# Side-chain swaps in a nanobody against DNA polymerase V

The site on DNA polymerase V posed a problem of mixed chemistry. Oily isoleucine, leucine and phenylalanine side chains lay among charged and amide groups, across helices, strands and loops. A binder had to cover the nonpolar surface without stripping water from polar groups and leaving them unpaired.

Target sequence, possibly a single domain: MPRQPDIRAAFIAAIQQNPKGYLCLHTDKFIAELQERHWHFSQTDANSWIERYQPDFADKTTNGSENRYWILRNMGRIF

Starting nanobody: EVQLVESGGGLVQPGGSLTLSCAASGFTFEPWLEAWYRQAPGKKRELVAGILLDGNILYMDSVKGRFTISRDNAKNSVYLQMNSLRAEDTAVYYCAALAFDRRDSMYWGQGTLVTVSS

Here is the predicted structure of the unmutated complex.
Amino acid sequence: MPRQPDIRAAFIAAIQQNPKGYLCLHTDKFIAELQERHWHFSQTDANSWIERYQPDFADKTTNGSENRYWILRNMGRIF
Amino acid sequence: EVQLVESGGGLVQPGGSLTLSCAASGFTFEPWLEAWYRQAPGKKRELVAGILLDGNILYMDSVKGRFTISRDNAKNSVYLQMNSLRAEDTAVYYCAALAFDRRDSMYWGQGTLVTVSS
Repeated sequence: MPRQPDIRAAFIAAIQQNPKGYLCLHTDKFIAELQERHWHFSQTDANSWIERYQPDFADKTTNGSENRYWILRNMGRIF
Repeated sequence: EVQLVESGGGLVQPGGSLTLSCAASGFTFEPWLEAWYRQAPGKKRELVAGILLDGNILYMDSVKGRFTISRDNAKNSVYLQMNSLRAEDTAVYYCAALAFDRRDSMYWGQGTLVTVSS
């Protein structure tokens, strides 16, 4: 079992900025960064980790893929 | 009690410069994202610039080359140097931070108004 700091490092490395300026990532990029650190997560495990530990990232996937598209919400409320 | 306090906003002419400051207090955890966001009237809040814990710095495309984000760890402060300001940069600017060990909640300041007008 990887330790949380190792998983967090992979998560940070997977973050990108989309053309609209949101911080975002795809699940498979997170998995690839974990694999660079010698940890193998399934899509199920990676998505479950994001759901549990990154509640400010919203699942904005439109096609039902488990390579989910996660976007950091820029605020807790819509103005 | 985590607090983020922005300062340095004001009225400036197009082409002018401003430096925004964000003083952080009350953190018991190292933030992994420190960022500036802005919100213009009637628009969604958008990321302007950010510093990730791994050292990566991000800018929105329209501010690249004009804005510089930086951190002073001794003062626990984050700065946004804004140069070559345009009317489109008029917004309330918010400091934000996200730390892992506080249930990964994003913290926001109250905002500082920047107005770019002739």

Residues were numbered sequentially along each chain, not by an antibody scheme, and CDR1 to CDR3 denote the nanobody's binding loops. All structures and binding changes were computed predictions, not experimental observations.

## 1. Glu30Asp/Leu33Phe/Phe100Leu

In CDR1, Glu30 had no steady contact and Leu33 rested on target Leu23, while Phe100 in CDR3 lay against target Arg8 and Ile12. Once the swaps were made, the binder was predicted to grip more loosely than the starting design. No reliable pose emerged, leaving the cause open.

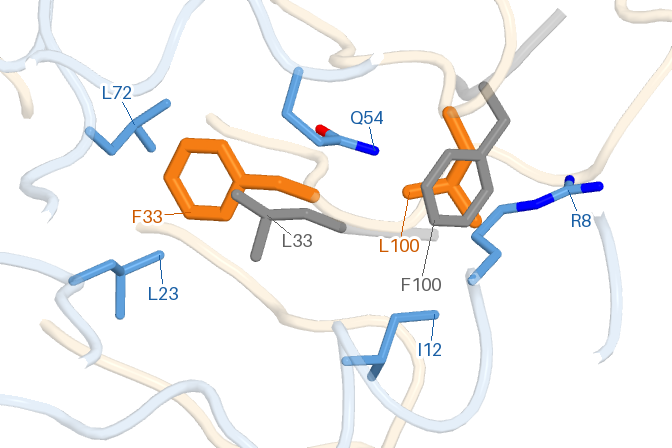
Phe100Leu and Leu33Phe near target Arg8, Ile12 and Leu23, with old side chains gray, new ones orange and target residues blue. Throughout, dashed lines are the polar contacts of just the one model drawn; the description keeps to bonds found in a majority of the models.

## 2. Asp54Asn/Leu98Asp/Phe100His

Asp54 in CDR2 touched target Ile12, Leu98 in CDR3 grazed target Gln54, Asp56 and Leu72, and Phe100 met target Arg8 and Ile12. For this mutant, the modelled interface bound worse. Its placement was uncertain, though a new acid near target Asp56 and a more polar ring beside Ile12 were both plausible costs.

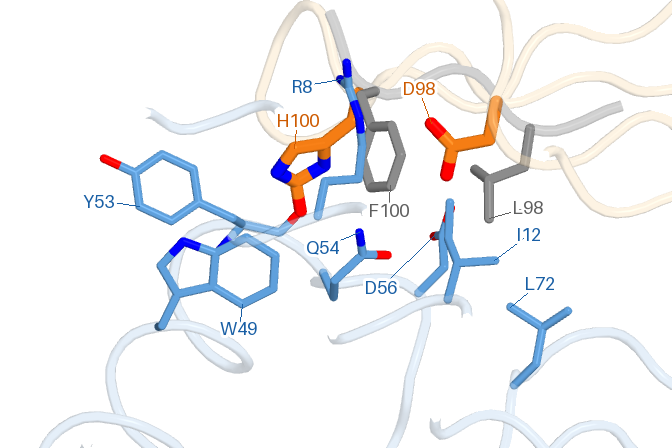
Phe100His and Leu98Asp with target Arg8, Ile12, Asp56 and Leu72.

## 3. Leu58Phe

Leu58 in CDR2 only brushed the target's strand residues Gln17 and Leu23. Under Leu58Phe, predicted affinity went up sharply, and the mutant replaced the start as the working design. The ring lay against target Ile15, Gln16, Gln17 and Leu23. Its broad, flat face probably filled space that leucine had left open.

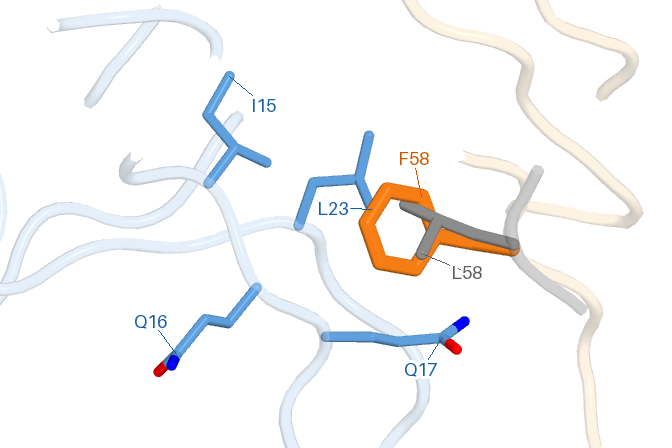
Leu58Phe with target Ile15, Gln16, Gln17 and Leu23.

## 4. Leu33Val/Leu52Phe/Tyr59Leu

Leu33 touched target Leu23. In CDR2, Leu52 covered target Ile12 and Ile15, and the backbone of Tyr59 hydrogen-bonded to target Gln17. With these swaps, the binder was expected to grip far more loosely than the working design, and it had no dependable pose. Shortening one leucine and enlarging another may have spoiled the fit, but no swap was isolated.

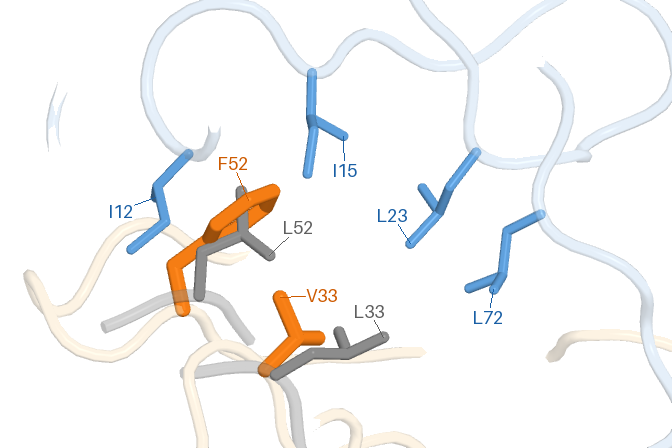
Leu52Phe and Leu33Val laid onto the earlier design's pose, with target Ile12, Ile15 and Leu23.

## 5. Trp32Phe/Asn56Arg

Trp32 in CDR1 sat against target Phe11, Ile12, Ile15 and Phe57, while Asn56 in CDR2 had no steady partner. This mutant was predicted to bind better and became the working design.

Phe32 kept target Phe11 and Ile12 and traded the others for Gln54. Arg56 touched target Ala13 and hydrogen-bonded to the backbone of Ile12, Ala13 and Ile15. Arginine's long reach and multiple donors suit the carbonyls exposed at a helix end. That may have outweighed lost packing, including Leu52 on target Ile12 and Phe58 on target Ile15, although neither swap was tested alone.

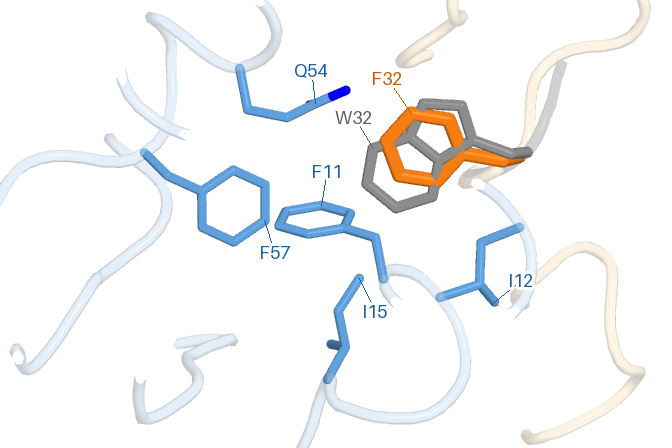
Trp32Phe with target Phe11, Ile12, Ile15, Gln54 and Phe57.

## 6. Pro31Ile/Leu98Tyr

Pro31 in CDR1 made no lasting contact, and Leu98 skimmed target Gln54, Asp56, Phe57 and Leu72. Under this pair, computed affinity went down. Ile31 found no partner, and Tyr98 leaned on target Leu72. Either the loss of proline's rigidity or the bulk of tyrosine could have been responsible.

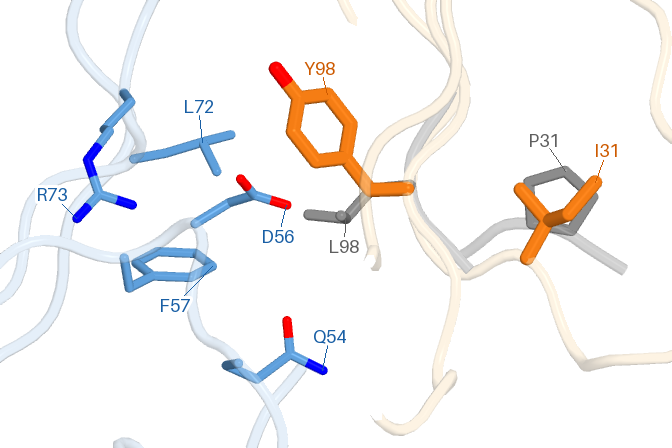
Leu98Tyr and Pro31Ile with target Gln54, Asp56, Phe57 and Leu72.

## 7. Leu98Tyr

Leu98, with the same light contacts, was next replaced alone. Once Leu98Tyr was made, the predicted grip was looser than the working design's. Tyr98 pressed against target Asp56 and Leu72, but binder Phe32 lost target Phe11. In this setting, the larger ring apparently gained contact at a neighbour's expense.

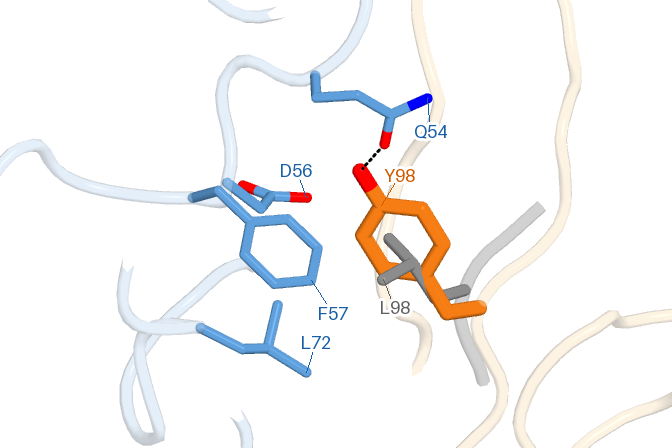
Leu98Tyr with target Gln54, Asp56, Phe57 and Leu72.

## 8. Arg56Lys/Phe100Leu/Arg102Tyr

Arg56 bonded to the target's helix end, Phe100 touched target Arg8, Ile12 and Gln54, and Arg102 in CDR3 had no steady contact. For this mutant, the computed interface bound worse.

Lys56 kept the backbone bonds but no longer lay against target Ala13. Leu100 retained only target Arg8, and Tyr102 grazed target Arg52 and Tyr53. Binder Met106 lost target Leu72, while Leu52 and Phe58 regained their earlier contacts. Thinner packing seemed the likeliest cost.

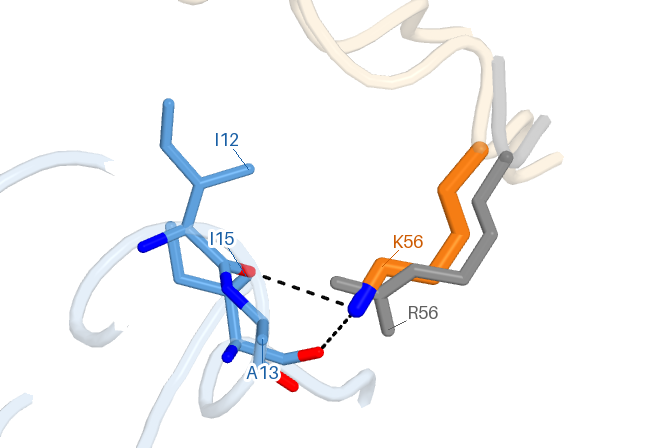
Arg56Lys with target Ile12, Ala13 and Ile15.

## 9. Phe100Ser/Arg102Leu/Met106Trp

Within CDR3, Phe100 met target Arg8, Ile12 and Gln54, Arg102 was unpartnered, and Met106 touched target Leu72 while its backbone bonded to target Asp56. Under these swaps, predicted affinity fell steeply.

Ser100 hydrogen-bonded to target Gln54, Leu102 met target Tyr53, and Trp106 engaged target Asp56 and Leu72. However, binder Phe32 lost target Phe11, and framework Tyr37 lost target Asn74. The new contacts probably could not replace the lost aromatic packing.

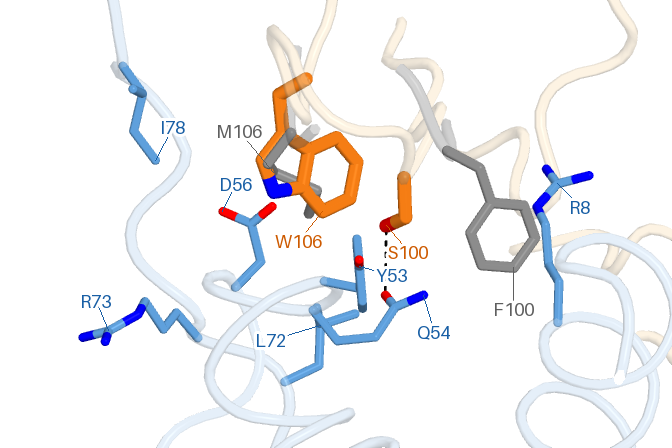
Phe100Ser and Met106Trp with target Arg8, Gln54, Asp56 and Leu72.

## 10. Phe100Leu/Arg102Tyr

Phe100, on target Arg8, Ile12 and Gln54, and the unpartnered Arg102 were swapped with Arg56 left in place. The binder was then predicted to grip more loosely than the working design.

Leu100 again held only target Arg8, Tyr102 brushed target Tyr53, and Arg56 lost its bond to target Ala13. Wider Phe32 packing and a salt bridge from binder Asp104 to target Arg8 apparently did not compensate. The lysine of mutant 8 was thus not needed for a decline.

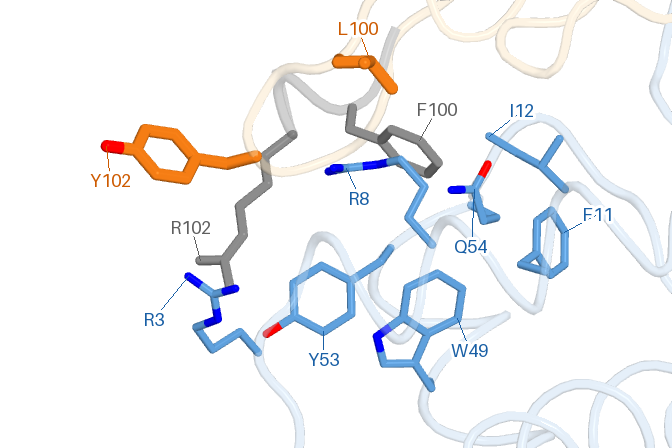
Phe100Leu and Arg102Tyr with target Arg8, Ile12, Tyr53 and Gln54.

## 11. Asp54Ser/Met106Arg

Asp54 rested on target Ile12, and Met106 engaged target Asp56 and Leu72. This mutant's interface was modelled to bind worse. Arg106 formed a salt bridge with target Asp56, touched Leu72 and Met75, and bonded to the backbone of Arg73. Yet Ser54 scarcely reached target Ile12, and binder Arg56 lost its bond there. The salt bridge may not have repaid those losses and the cost of dehydrating its charges.

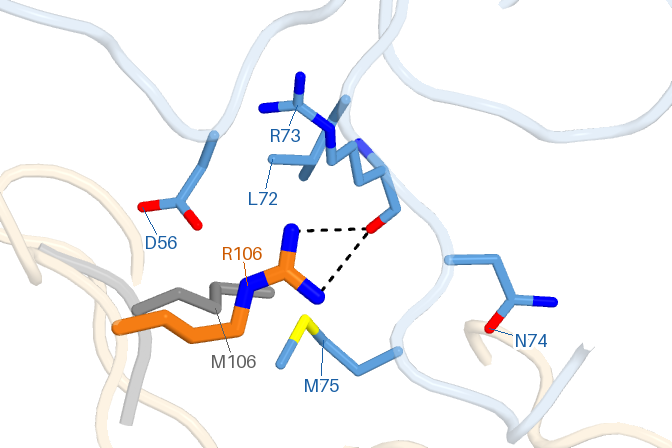
Met106Arg with target Asp56, Leu72, Arg73 and Met75.

## 12. Asp54Trp/Arg103Ile

Asp54 touched target Ile12, whereas Arg103 in CDR3 had no steady contact. Under these swaps, expected affinity dropped. Trp54 spread over target Ala9 and Ile12, and Ile103 remained unpartnered. Binder Arg56 again lost its bond to target Ile12, suggesting that Asp54 had helped position the arginine.

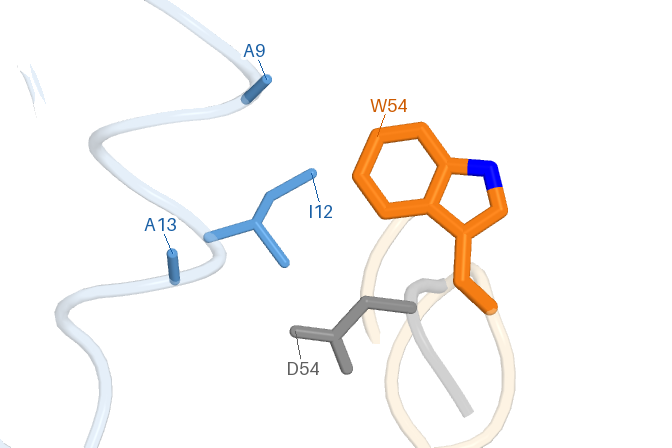
Asp54Trp with target Ala9, Ile12 and Ala13.

## 13. Leu33His/Arg56Ile

Leu33 lay on target Leu23, and Arg56 bonded to the backbone of target Ile12, Ala13 and Ile15. Once both were swapped, the computed grip was far looser than the working design's, with no trustworthy pose. Isoleucine's side chain cannot donate hydrogen bonds, and histidine is a polar partner for leucine, so both swaps may have contributed.

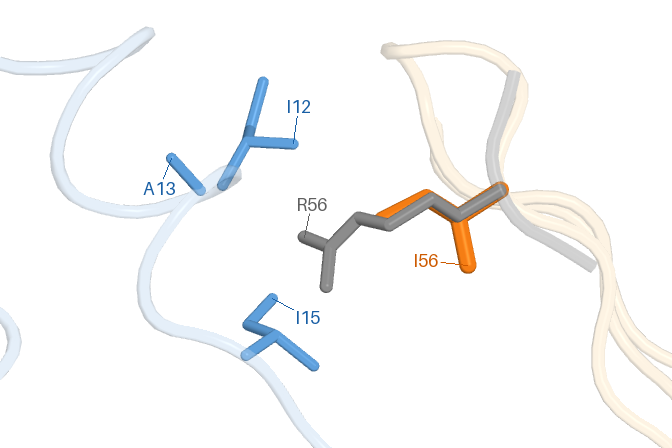
Arg56Ile laid onto the earlier design's pose, with target Ile12, Ala13 and Ile15.

## 14. Leu98Tyr/Asp101Ser/Met106Asp

In CDR3, Leu98 skimmed the surface around target Asp56 and Leu72, Met106 engaged both residues, and Asp101 had no steady partner. This mutant was predicted to bind better and became the working design.

Tyr98 lay against target Asp56 and Leu72. Ser101 formed a backbone-to-backbone hydrogen bond with target Tyr53, and the backbone of binder Ala99 bonded to target Gln54. Binder Phe32 and Leu52 regained target Ile15 and Ile12, respectively. Asp106 sat against target Asp56, a pairing of like charges that would ordinarily repel. Since Leu98Tyr alone had been unfavorable, the gain probably reflected a resettling of the loop that could not be credited to one swap.

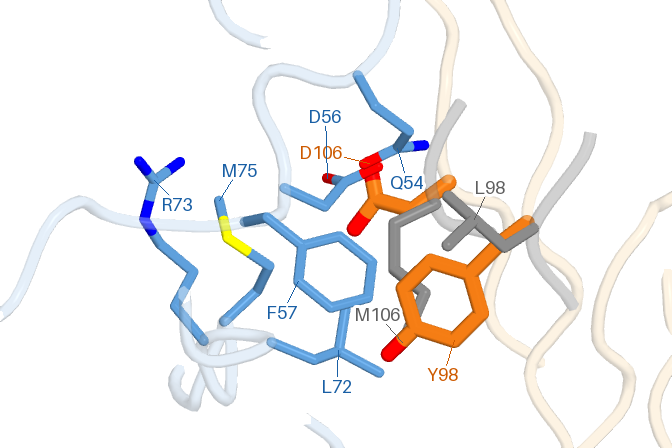
Leu98Tyr and Met106Asp with target Gln54, Asp56 and Leu72.

## 15. Phe32Ser/Tyr59Val

Phe32 covered target Phe11, Ile12, Ile15 and Gln54, and the Tyr59 backbone bonded to target Gln17. Under this pair, modelled affinity went down sharply.

Ser32 kept only target Ile12, and Val59 hardly reached Gln17. Binder Leu53 and Asp54 left target Ile12, and Ala99 lost its bond. Binder Phe100 picked up target Ile15 and Phe57, perhaps shifting toward the vacated space without making up for the missing ring.

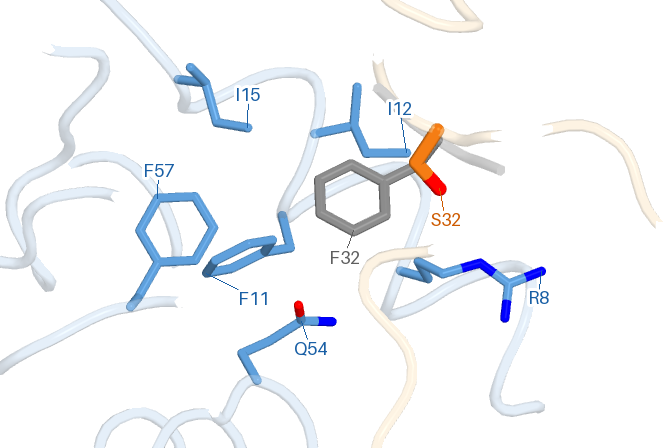
Phe32Ser with target Phe11, Ile12, Ile15 and Gln54.

## 16. Asp54Trp/Arg102Asp

Asp54 touched target Ile12, and Arg102 now lay against target Tyr53 and the like-charged Arg52. For this mutant, the predicted interface bound worse. Trp54 covered target Ala9 and Ile12, while Asp102 kept target Arg52 but lost Tyr53. Target Ile15 lost binder Leu52 and gained Phe58. Relieving the repulsion may have been worth less than arginine's packing, or the tryptophan may have masked a benefit.

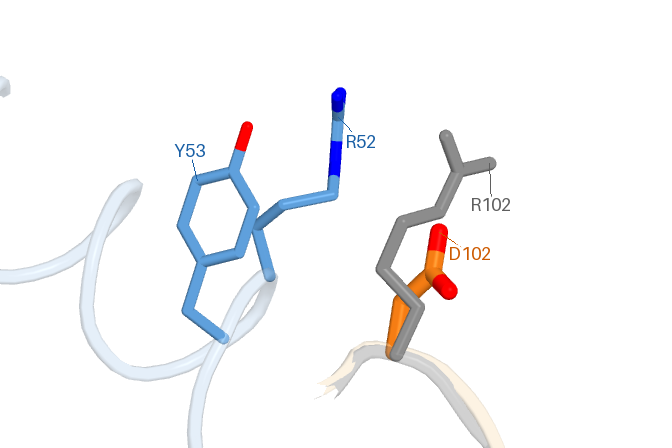
Arg102Asp with target Arg52 and Tyr53.

## 17. Ser101Thr

Ser101 shared a backbone hydrogen bond with target Tyr53. Once Ser101Thr was made, the binder was expected to grip more loosely than the working design. The bond persisted, and binder Asp104 gained a salt bridge to target Arg77, so the contacts did not explain the decline.

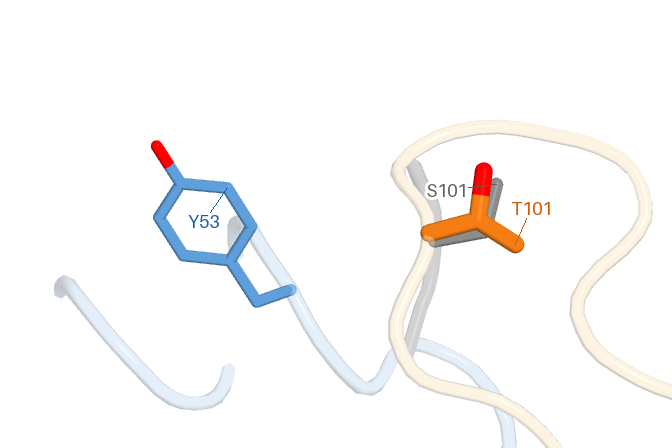
Ser101Thr with target Tyr53.

## 18. Phe100Leu

Phe100 by now nestled among target Arg8, Phe11, Ile12, Trp49 and Gln54. Under Phe100Leu, predicted affinity fell steeply. Leu100 kept only target Arg8 and Gln54, binder Phe32 lost target Phe11 and Gln54, and Ala99 lost its backbone bond. This lone swap suggested that the ring both filled a hydrophobic hollow and braced its neighbours, which the smaller leucine could not do.

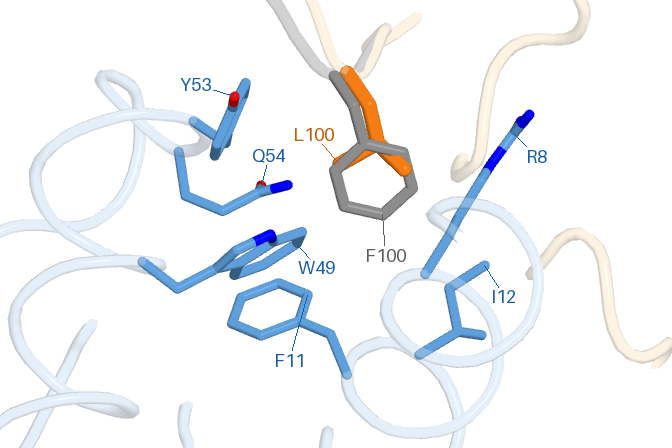
Phe100Leu with target Arg8, Phe11, Ile12, Trp49 and Gln54.

## The final design and what the target favored

The best design was mutant 14, carrying Trp32Phe/Asn56Arg/Leu58Phe/Leu98Tyr/Asp101Ser/Met106Asp. It had a confidently modelled interface and was predicted to bind far better than the start.

Final sequence: EVQLVESGGGLVQPGGSLTLSCAASGFTFEPFLEAWYRQAPGKKRELVAGILLDGRIFYMDSVKGRFTISRDNAKNSVYLQMNSLRAEDTAVYYCAAYAFSRRDSDYWGQGTLVTVSS

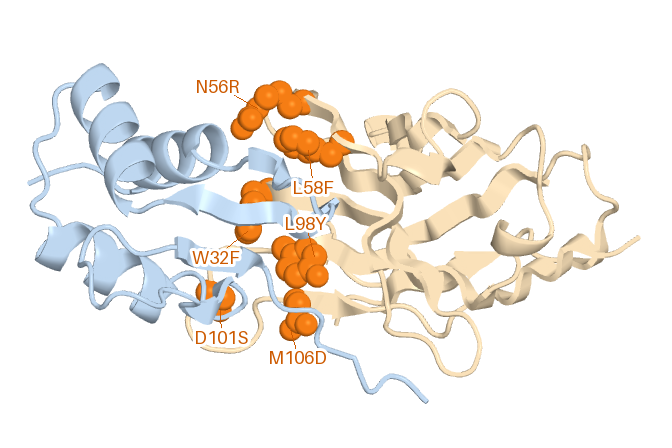
The final complex, with the target pale blue, the binder pale orange and side chains that differ from the start as orange spheres.

The predictions favored aromatic rings at binder positions 32 and 100, over target Phe11 and Ile12, and phenylalanine at 58, over target Gln17 and Leu23. Leucines completed this cover, with binder positions 33 and 47 on target Leu23, and 52 and 53 on target Ile12. Framework Arg45 and Trp108 held target Asn74 and Met75.

Among polar contacts, the predictions favored bonds to the target's backbone, from arginine at binder position 56, with Asp54 kept nearby, and from the main chain of Ser101. Tyr98 was favored only in company with Ser101 and Asp106. The predictions argued against losing the ring at 32 or 100, and against every combination that replaced binder Leu33, Asp54, Arg56 or Tyr59. Extra bulk or a new salt bridge was no dependable gain, especially where existing packing or backbone bonds were disturbed.